# Designing a nanobody against ribosome-binding factor A

The target is ribosome-binding factor A from Alphaproteobacteria: MARKTNAPGLPSQRQLRAGELIRHAVSDILAREDLRDPDLVGVIVTVGEVRCSPDLRHANIFVSPLGDDSEAGRGKLAEALNRAAGFLRGRLGREIDMKFTPQLHFIADKSYDEATAIDRLLADPRVRRDLDPE

The starting binder is a nanobody, numbered sequentially rather than by an antibody scheme: QVQLVESGGGLVQAGGSLRLSCAASGFTVRKFWMYWYRQAPGKEREWVAAISSKGDDTEYADSVKGRFTISRDNAKNTVYLQMNSLKPEDTAVYYCYVLMRRDYWGQGTQVTVSA

Backbone model:
């Protein structure tokens, strides 16, 4: 009966907590660090979701540049952050209390597909309206 | 939609070999780490192996090191688990897994190792 929480595909509480810790810490690090990569200079990074693997060895960090919704801009940002991933992981290890600091993998956040639809739902105060498609 | 479909499970004698496949659709496997997990009856799901998005970084649970090999085939958008020197303890449902924005799991394939 209690095994319903064991359904494949549901993240554990540990995965959820790790994701939240990393999201906050990485957002703070990116806001405070003067990263020298030319593709990062003057770029405000929005850190969206952070998802950890079940073993907490890897974290996918979804990112987008503020004000640039182009596929090229998103890809360029993700590539630049991945070049800095080792440095950022080192900073992260000092900021969070985890036994093992996960490897960081930055992924360009989508502008339209699922991310855009989710953003519309979360931003809309009318969520659960009578007008929602059944 | 993202979908993972495992195949290649079956019944095998102890000491035998089996190759599992995980066919992915709705995304390109080369962008993501790919994983195998397993769940024996009455036990929690446990991690077995992982392969990096860039190809050649592989990780294994201690219980399978030296016996199992994870690999991928970019042309077929498929990840494999070669299982050698199988033991009765390896009996489980084997699941392919990818972490994207969500956790995605396949339906699983049964591997049964007889003594």

Every structure and outcome here is computed, and none is measured.

## CDR1, CDR2 and the end of CDR3

Binder Y35 in CDR1 rests against target S53, while binder R102 in CDR3 has no lasting contact. Does Y35D+R102S raise predicted binding?

It does, and this mutant becomes the baseline. D35 packs against target H58 and hydrogen-bonds to it, while S102 stays free. The pose shifts, adding backbone hydrogen bonds from binder L4 and M100 to target N6 and N60, respectively, and setting binder Y104 against target P8. A carboxylate is a plausible partner for histidine, but neither mutation can be credited alone.

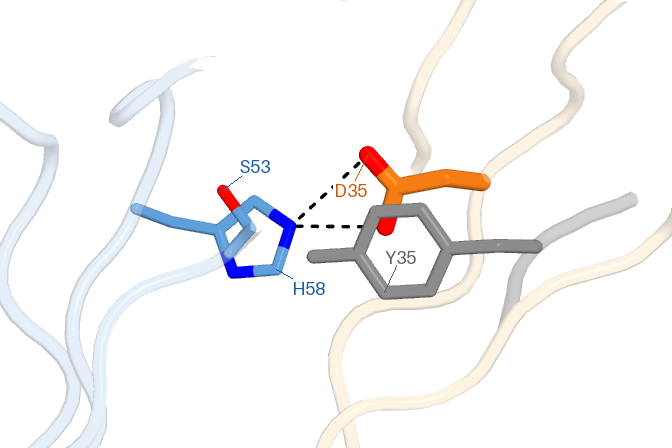
Y35D beside target S53 and H58, with the old side chain gray, the new one orange and target residues blue. Dashes in these pictures mark polar contacts in a single prediction; some don't hold up in repeat predictions, and the text doesn't count them.

Binder S53 in CDR2 only grazes target H105. In the model, does S53P tighten or loosen the complex?

It tightens the complex, and the mutation is kept. Proline settles against H105 as the pose shifts, although binder L4 loses its bond to target N6. The ring probably offers histidine a better packing surface and may stiffen the loop.

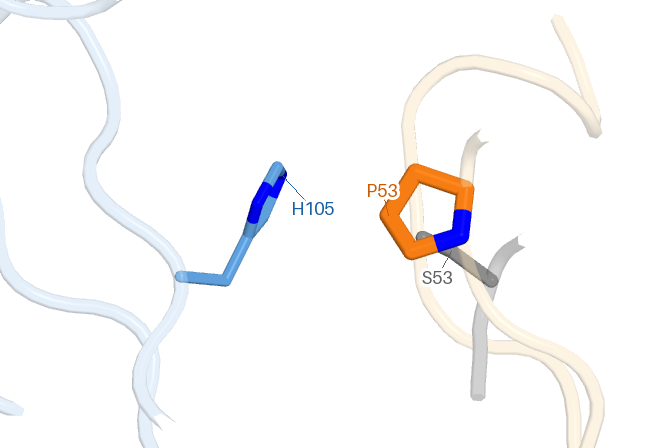
S53P beside target H105.

In this baseline, neither binder T28 in CDR1 nor Y104 in CDR3 touches the target consistently. Does predicted binding go down after T28L+Y104L?

Yes, it goes down, so the baseline stands. The pose shifts, with L28 just brushing target L131 and L104 finding no stable partner. These contacts do not explain the decline.

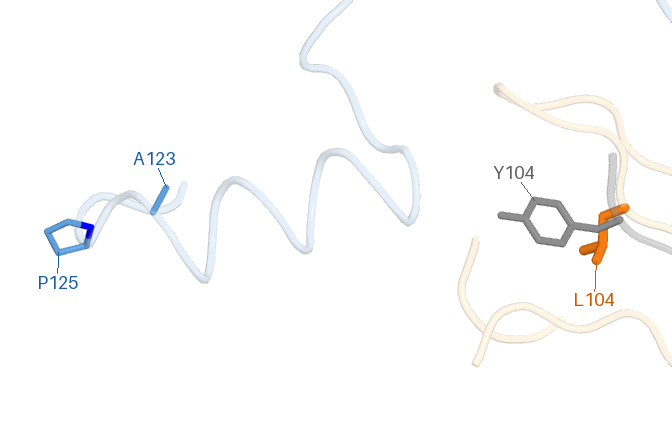
Y104L with target A123 and P125.

## CDR3 along the target's loops and strands

Binder D103 hydrogen-bonds to target Q15 and forms a salt bridge with target R51. Is predicted binding lost with D103Q?

No, it is gained, and D103Q joins the baseline. In a shifted pose, glutamine gives up the salt bridge but keeps the Q15 bond. It also lies against target G9, pairs with it backbone to backbone, and hydrogen-bonds to the main chain of target G9 and L10. The longer amide, which can donate hydrogen bonds as aspartate cannot, likely suits this loop's exposed backbone.

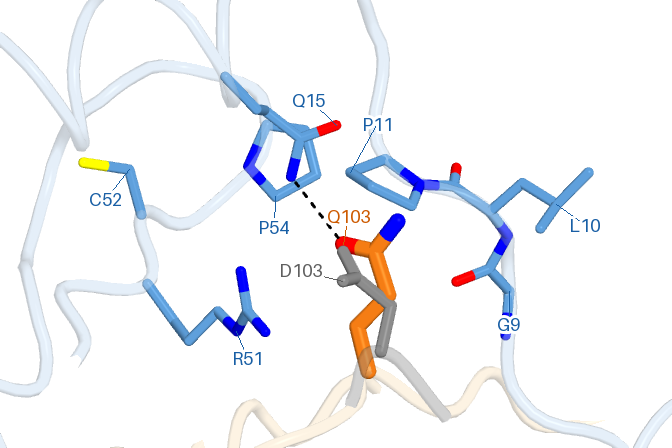
D103Q with target G9, L10, Q15 and R51.

Binder Y97 lies against target S53 and P54. Does Y97W raise predicted binding?

It doesn't; it lowers it sharply, and tyrosine stays. Tryptophan keeps both partners and reaches target H58, but the pose moves and binder L99 loses contact with target S53. The larger ring may disturb the neighboring packing.

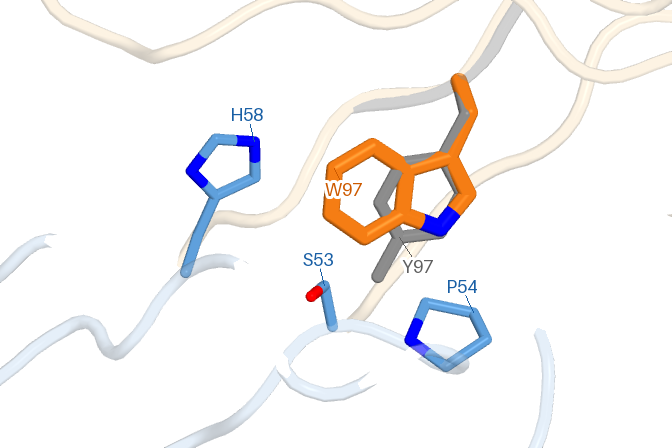
Y97W with target S53, P54 and H58, the old binder overlaid on the new pose.

Binder L99 nestles among target R51, C52, S53 and N60, with a backbone hydrogen bond to N60. Does L99F tighten or loosen the modelled complex?

It loosens it greatly and is dropped. Phenylalanine adds target H58 and A59 to those contacts, and binder E59 gains a bond to H58. However, binder D35 loses its own H58 bond, while binder W33 and Y97 part from target H105 and S53, respectively. The ring probably crowds a site that leucine already fills.

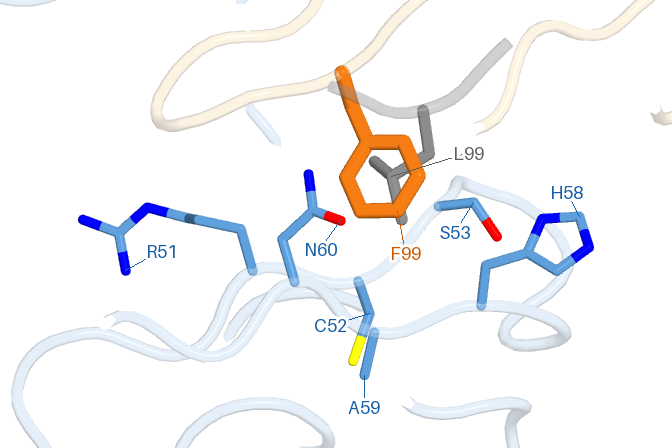
L99F among target R51, C52, S53, H58, A59 and N60.

Binder R101 packs against target E49 and F62, forms salt bridges with target E49 and D109, and bonds through its backbone to target R51. Does predicted binding fall after R101K?

No, it stays about level, and the baseline keeps arginine. Lysine reproduces these contacts, although binder Q107 stops packing against target T5. Arginine's particular head group appears dispensable.

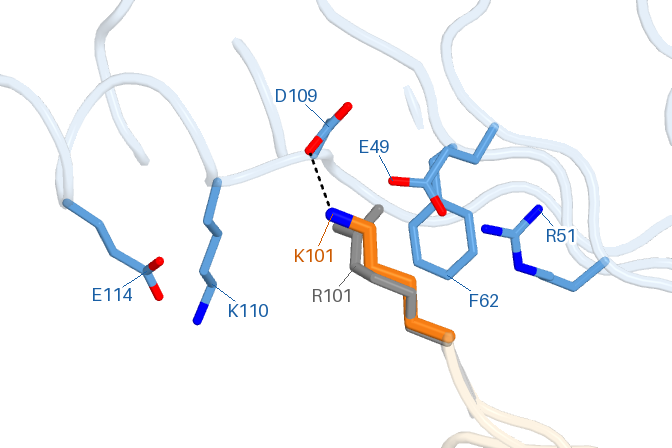
R101K with target E49, R51, F62 and D109.

Binder L99 offers a nonpolar side chain to target R51, C52, S53 and N60. Is predicted binding lost with L99H?

Yes, it declines, so leucine remains. Histidine hydrogen-bonds to target H58, N60 and the R51 backbone, while binder S102 loses the contact it now has with target P8 in the baseline. The new bonds may not repay the cost of burying a polar ring, and, as with phenylalanine, a flat shape may fit poorly.

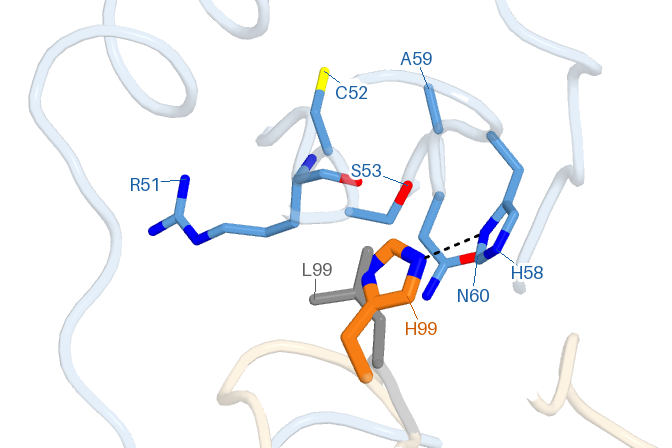
L99H with target R51, H58 and N60, the old binder overlaid on the new pose.

The ring of binder Y97 spans target S53 and P54. Does Y97I raise predicted binding?

It doesn't; it lowers it, and the mutant is set aside. Isoleucine holds only P54, and the pose shifts. Binder Y37 gains a bond to the backbone of target D55, but binder S102 and Y104 leave target P8, and binder Q103 loses its backbone pairing with target G9. Isoleucine seems too short to replace the ring.

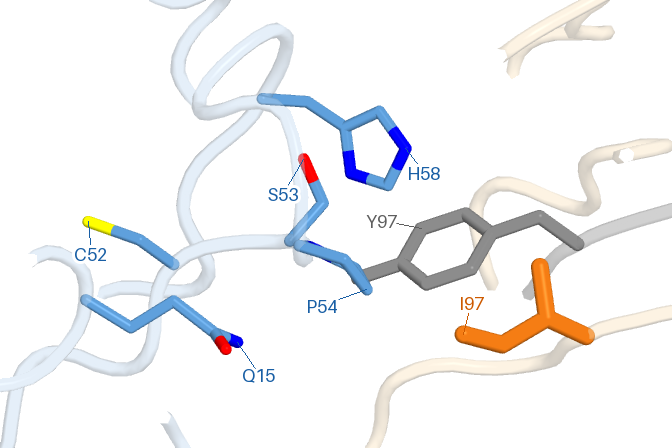
Y97I near target S53, P54 and H58.

Binder Y97 covers target S53 and P54, while binder R101 engages target E49, R51, F62 and D109. In the model, does Y97N+R101I tighten or loosen the complex?

It loosens it severely, and the pair is discarded. No reliable pose emerges, so there are no contacts to interpret, and this mutant alone cannot show which mutation matters more.

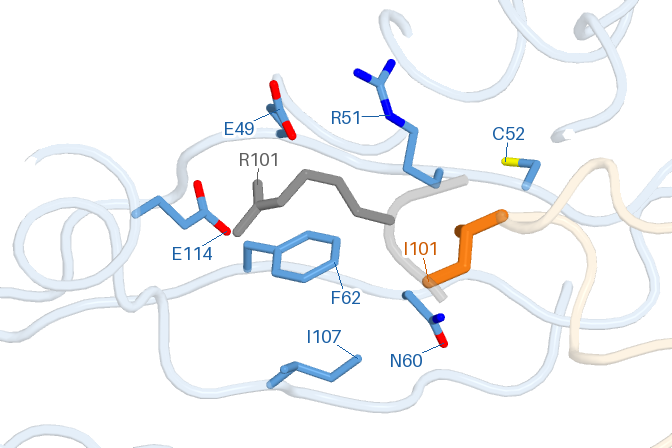
R101I with target E49, R51 and F62, the mutant overlaid on the earlier design's pose.

## CDR1 beside target H105

Binder K31 hydrogen-bonds through its backbone to target H105. Does predicted binding go down after K31Q?

No, it stays roughly level, and the baseline is unchanged. Glutamine makes the same bond, as expected for a contact that uses the main chain.

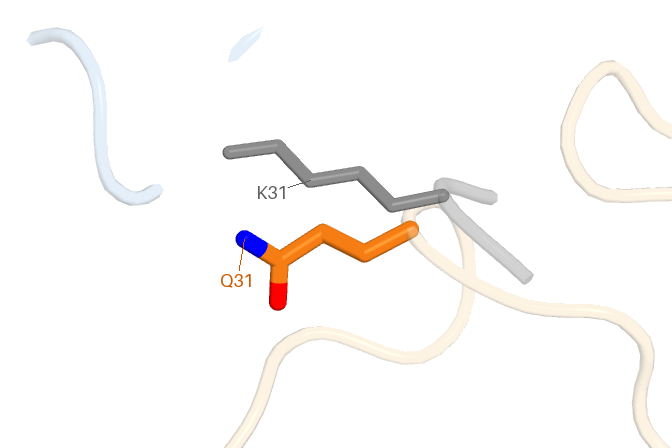
K31Q, with no target residue close enough to draw.

## CDR3 and its neighbors

Binder Y97 presents an aromatic surface to target S53 and P54. Is predicted binding lost with Y97N alone?

Yes, it declines, and tyrosine is retained. Like isoleucine, asparagine touches only P54, while binder Y37 gains a bond to the backbone of target D55. With both smaller and larger replacements faring worse, tyrosine's size and shape seem well matched to this site.

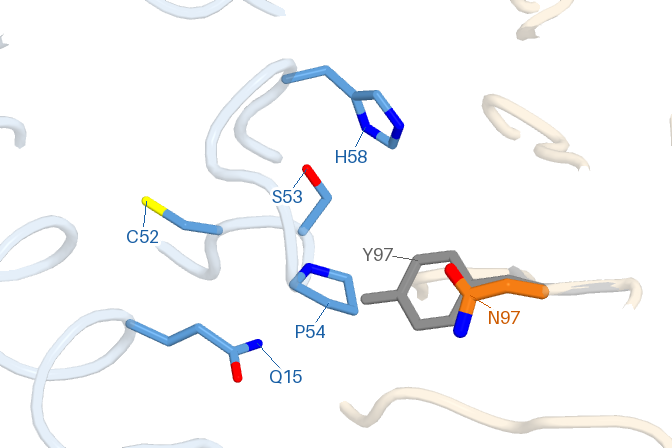
Y97N near target S53, P54 and H58.

Binder R101 bridges target E49 and D109 and leans on target F62, while binder S102 touches target P8. Does R101S+S102T raise predicted binding?

It doesn't; it lowers it, and neither mutation is kept. In a shifted pose, S101 retains target F62 and R51 and gains target D113, but loses the E49 packing and both salt bridges. T102 only skims P8, and binder K31 and F32 meet target Y112. Reduced packing at either mutated position could be responsible.

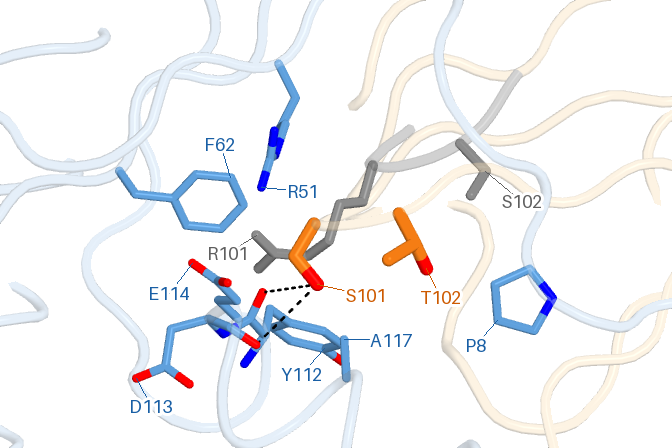
R101S+S102T with target P8, R51, F62, Y112 and D113.

Binder Q103 hydrogen-bonds to target G9, L10 and Q15. Does Q103R tighten or loosen the modelled complex?

It loosens it drastically, so glutamine stays. The model cannot place this mutant with confidence. Arginine may be too long or be repelled by nearby target R51, but there are no contacts to confirm either idea.

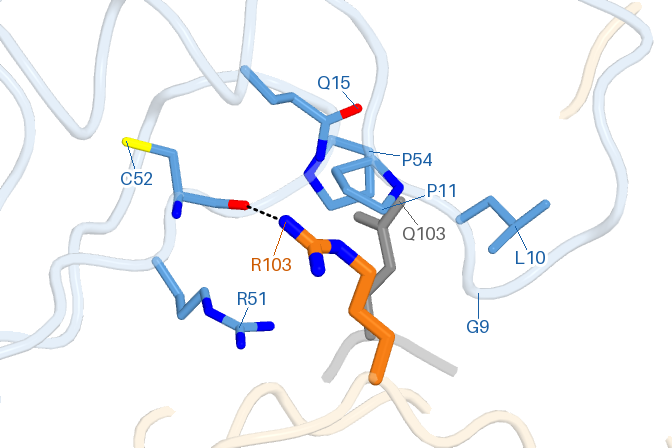
Q103R with target G9, L10, Q15 and R51.

Binder D35 bonds to target H58, and binder Q103 to target G9, L10 and Q15. Does predicted binding fall after D35Y+Q103E?

Yes, it falls steeply, and the baseline holds. Y35 still bonds to H58 and also touches target S53. E103 keeps Q15 and the backbone pairing with G9, but loses the side-chain bonds to G9 and L10, probably because glutamate lacks an amide donor. Binder Y97 and M100 also lose target S53 and N60, respectively. The two mutations' effects cannot be separated.

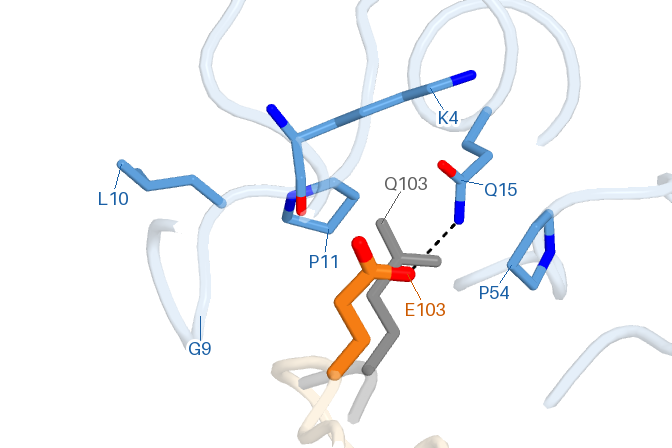
Q103E with target G9, L10, P11 and Q15.

Binder R101 pairs its positive charge with target E49 and D109. Is predicted binding lost with R101E?

Yes, it declines, and the mutation is dropped. Glutamate keeps target F62 and the backbone bond to target R51, but loses E49 and brings a negative charge close to D109. Binder M100 also loses its bond to target N60. Repulsion from the acidic patch is the likely cause.

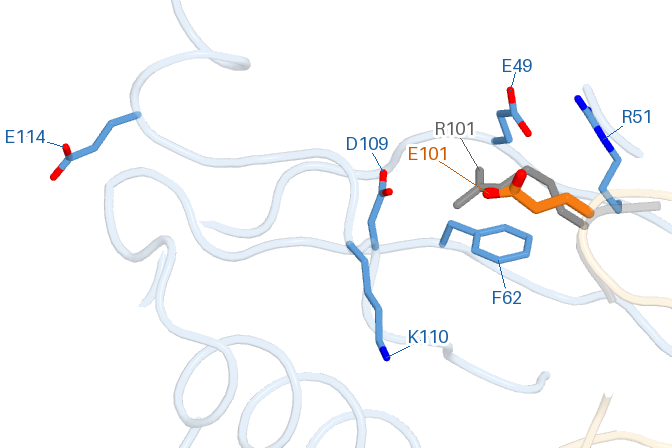
R101E with target E49, R51, F62 and D109.

Besides forming salt bridges, binder R101 lays its long side chain against target E49 and F62. Does R101I alone raise predicted binding?

It doesn't; binding is about flat, and arginine stays. Isoleucine keeps the backbone bond and packs against target E49, R51, F62 and Y112, which apparently offsets the missing salt bridges. Y97N+R101I fares worse than either mutation alone, suggesting that this tolerance depends on binder Y97.

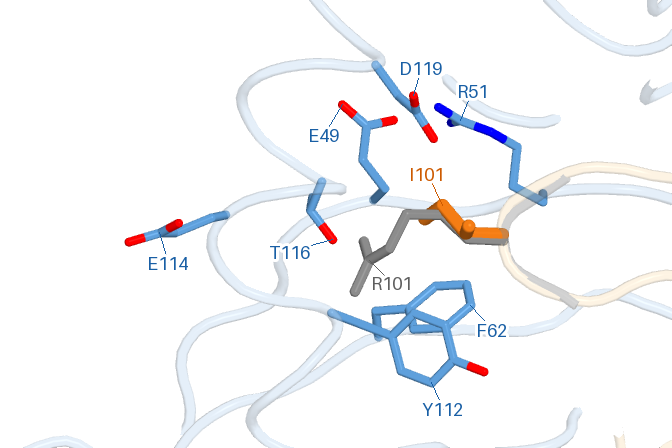
R101I with target E49, R51, F62 and Y112.

## CDR2 beside target H105

Binder P53 rests against target H105. In the model, does P53Q tighten or loosen the complex?

It loosens it, so proline remains. Glutamine still touches H105 and adds a hydrogen bond, but binder K31 loses its own bond there, and binder F32 and Q107 stop packing against target I107 and T5, respectively. Proline's advantage over both serine and glutamine may lie in compact, rigid packing.

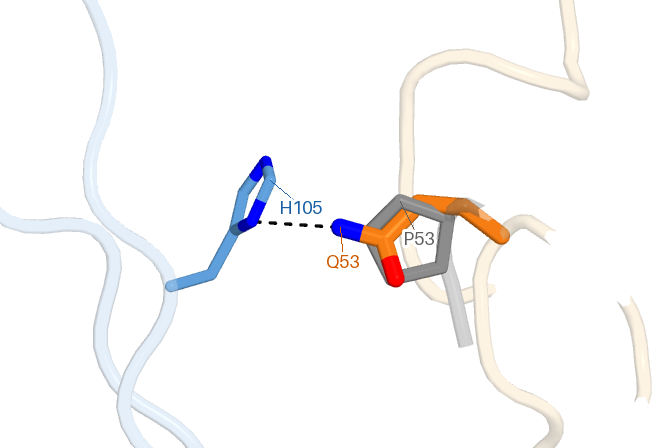
P53Q beside target H105.

## The whole interface

The best design carries Y35D+S53P+R102S+D103Q. It is predicted to bind far better than the starting nanobody, with a confidently modelled interface.

Its sequence is: QVQLVESGGGLVQAGGSLRLSCAASGFTVRKFWMDWYRQAPGKEREWVAAISPKGDDTEYADSVKGRFTISRDNAKNTVYLQMNSLKPEDTAVYYCYVLMRSQYWGQGTQVTVSA

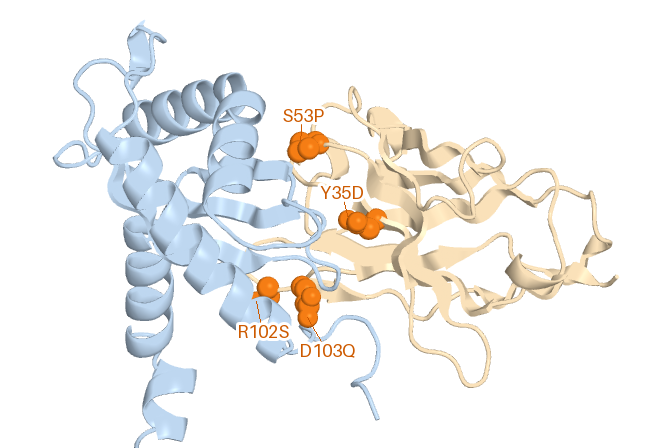
The final complex, with the target pale blue, the binder pale orange and side chains that differ from the start as orange spheres.

The predictions favor a closely fitted CDR3: tyrosine at binder position 97 over target S53 and P54, leucine at 99 against the target's strands, and glutamine at 103 to bond with target G9, L10 and Q15. Binder position 101 accepts either a long positive side chain or the nonpolar packing of isoleucine beside target E49 and F62.

Outside CDR3, they favor proline at binder position 53 against target H105. Aspartate at 35 appears to suit target H58, though it is only tested alongside other mutations. Binder position 31 works through its backbone and tolerates glutamine.

The predictions argue against larger or smaller side chains at binder position 97, aromatic rings at 99, negative charge at 101 and charged residues at 103. They also give little reason to pursue extra contacts that come at the expense of neighboring ones.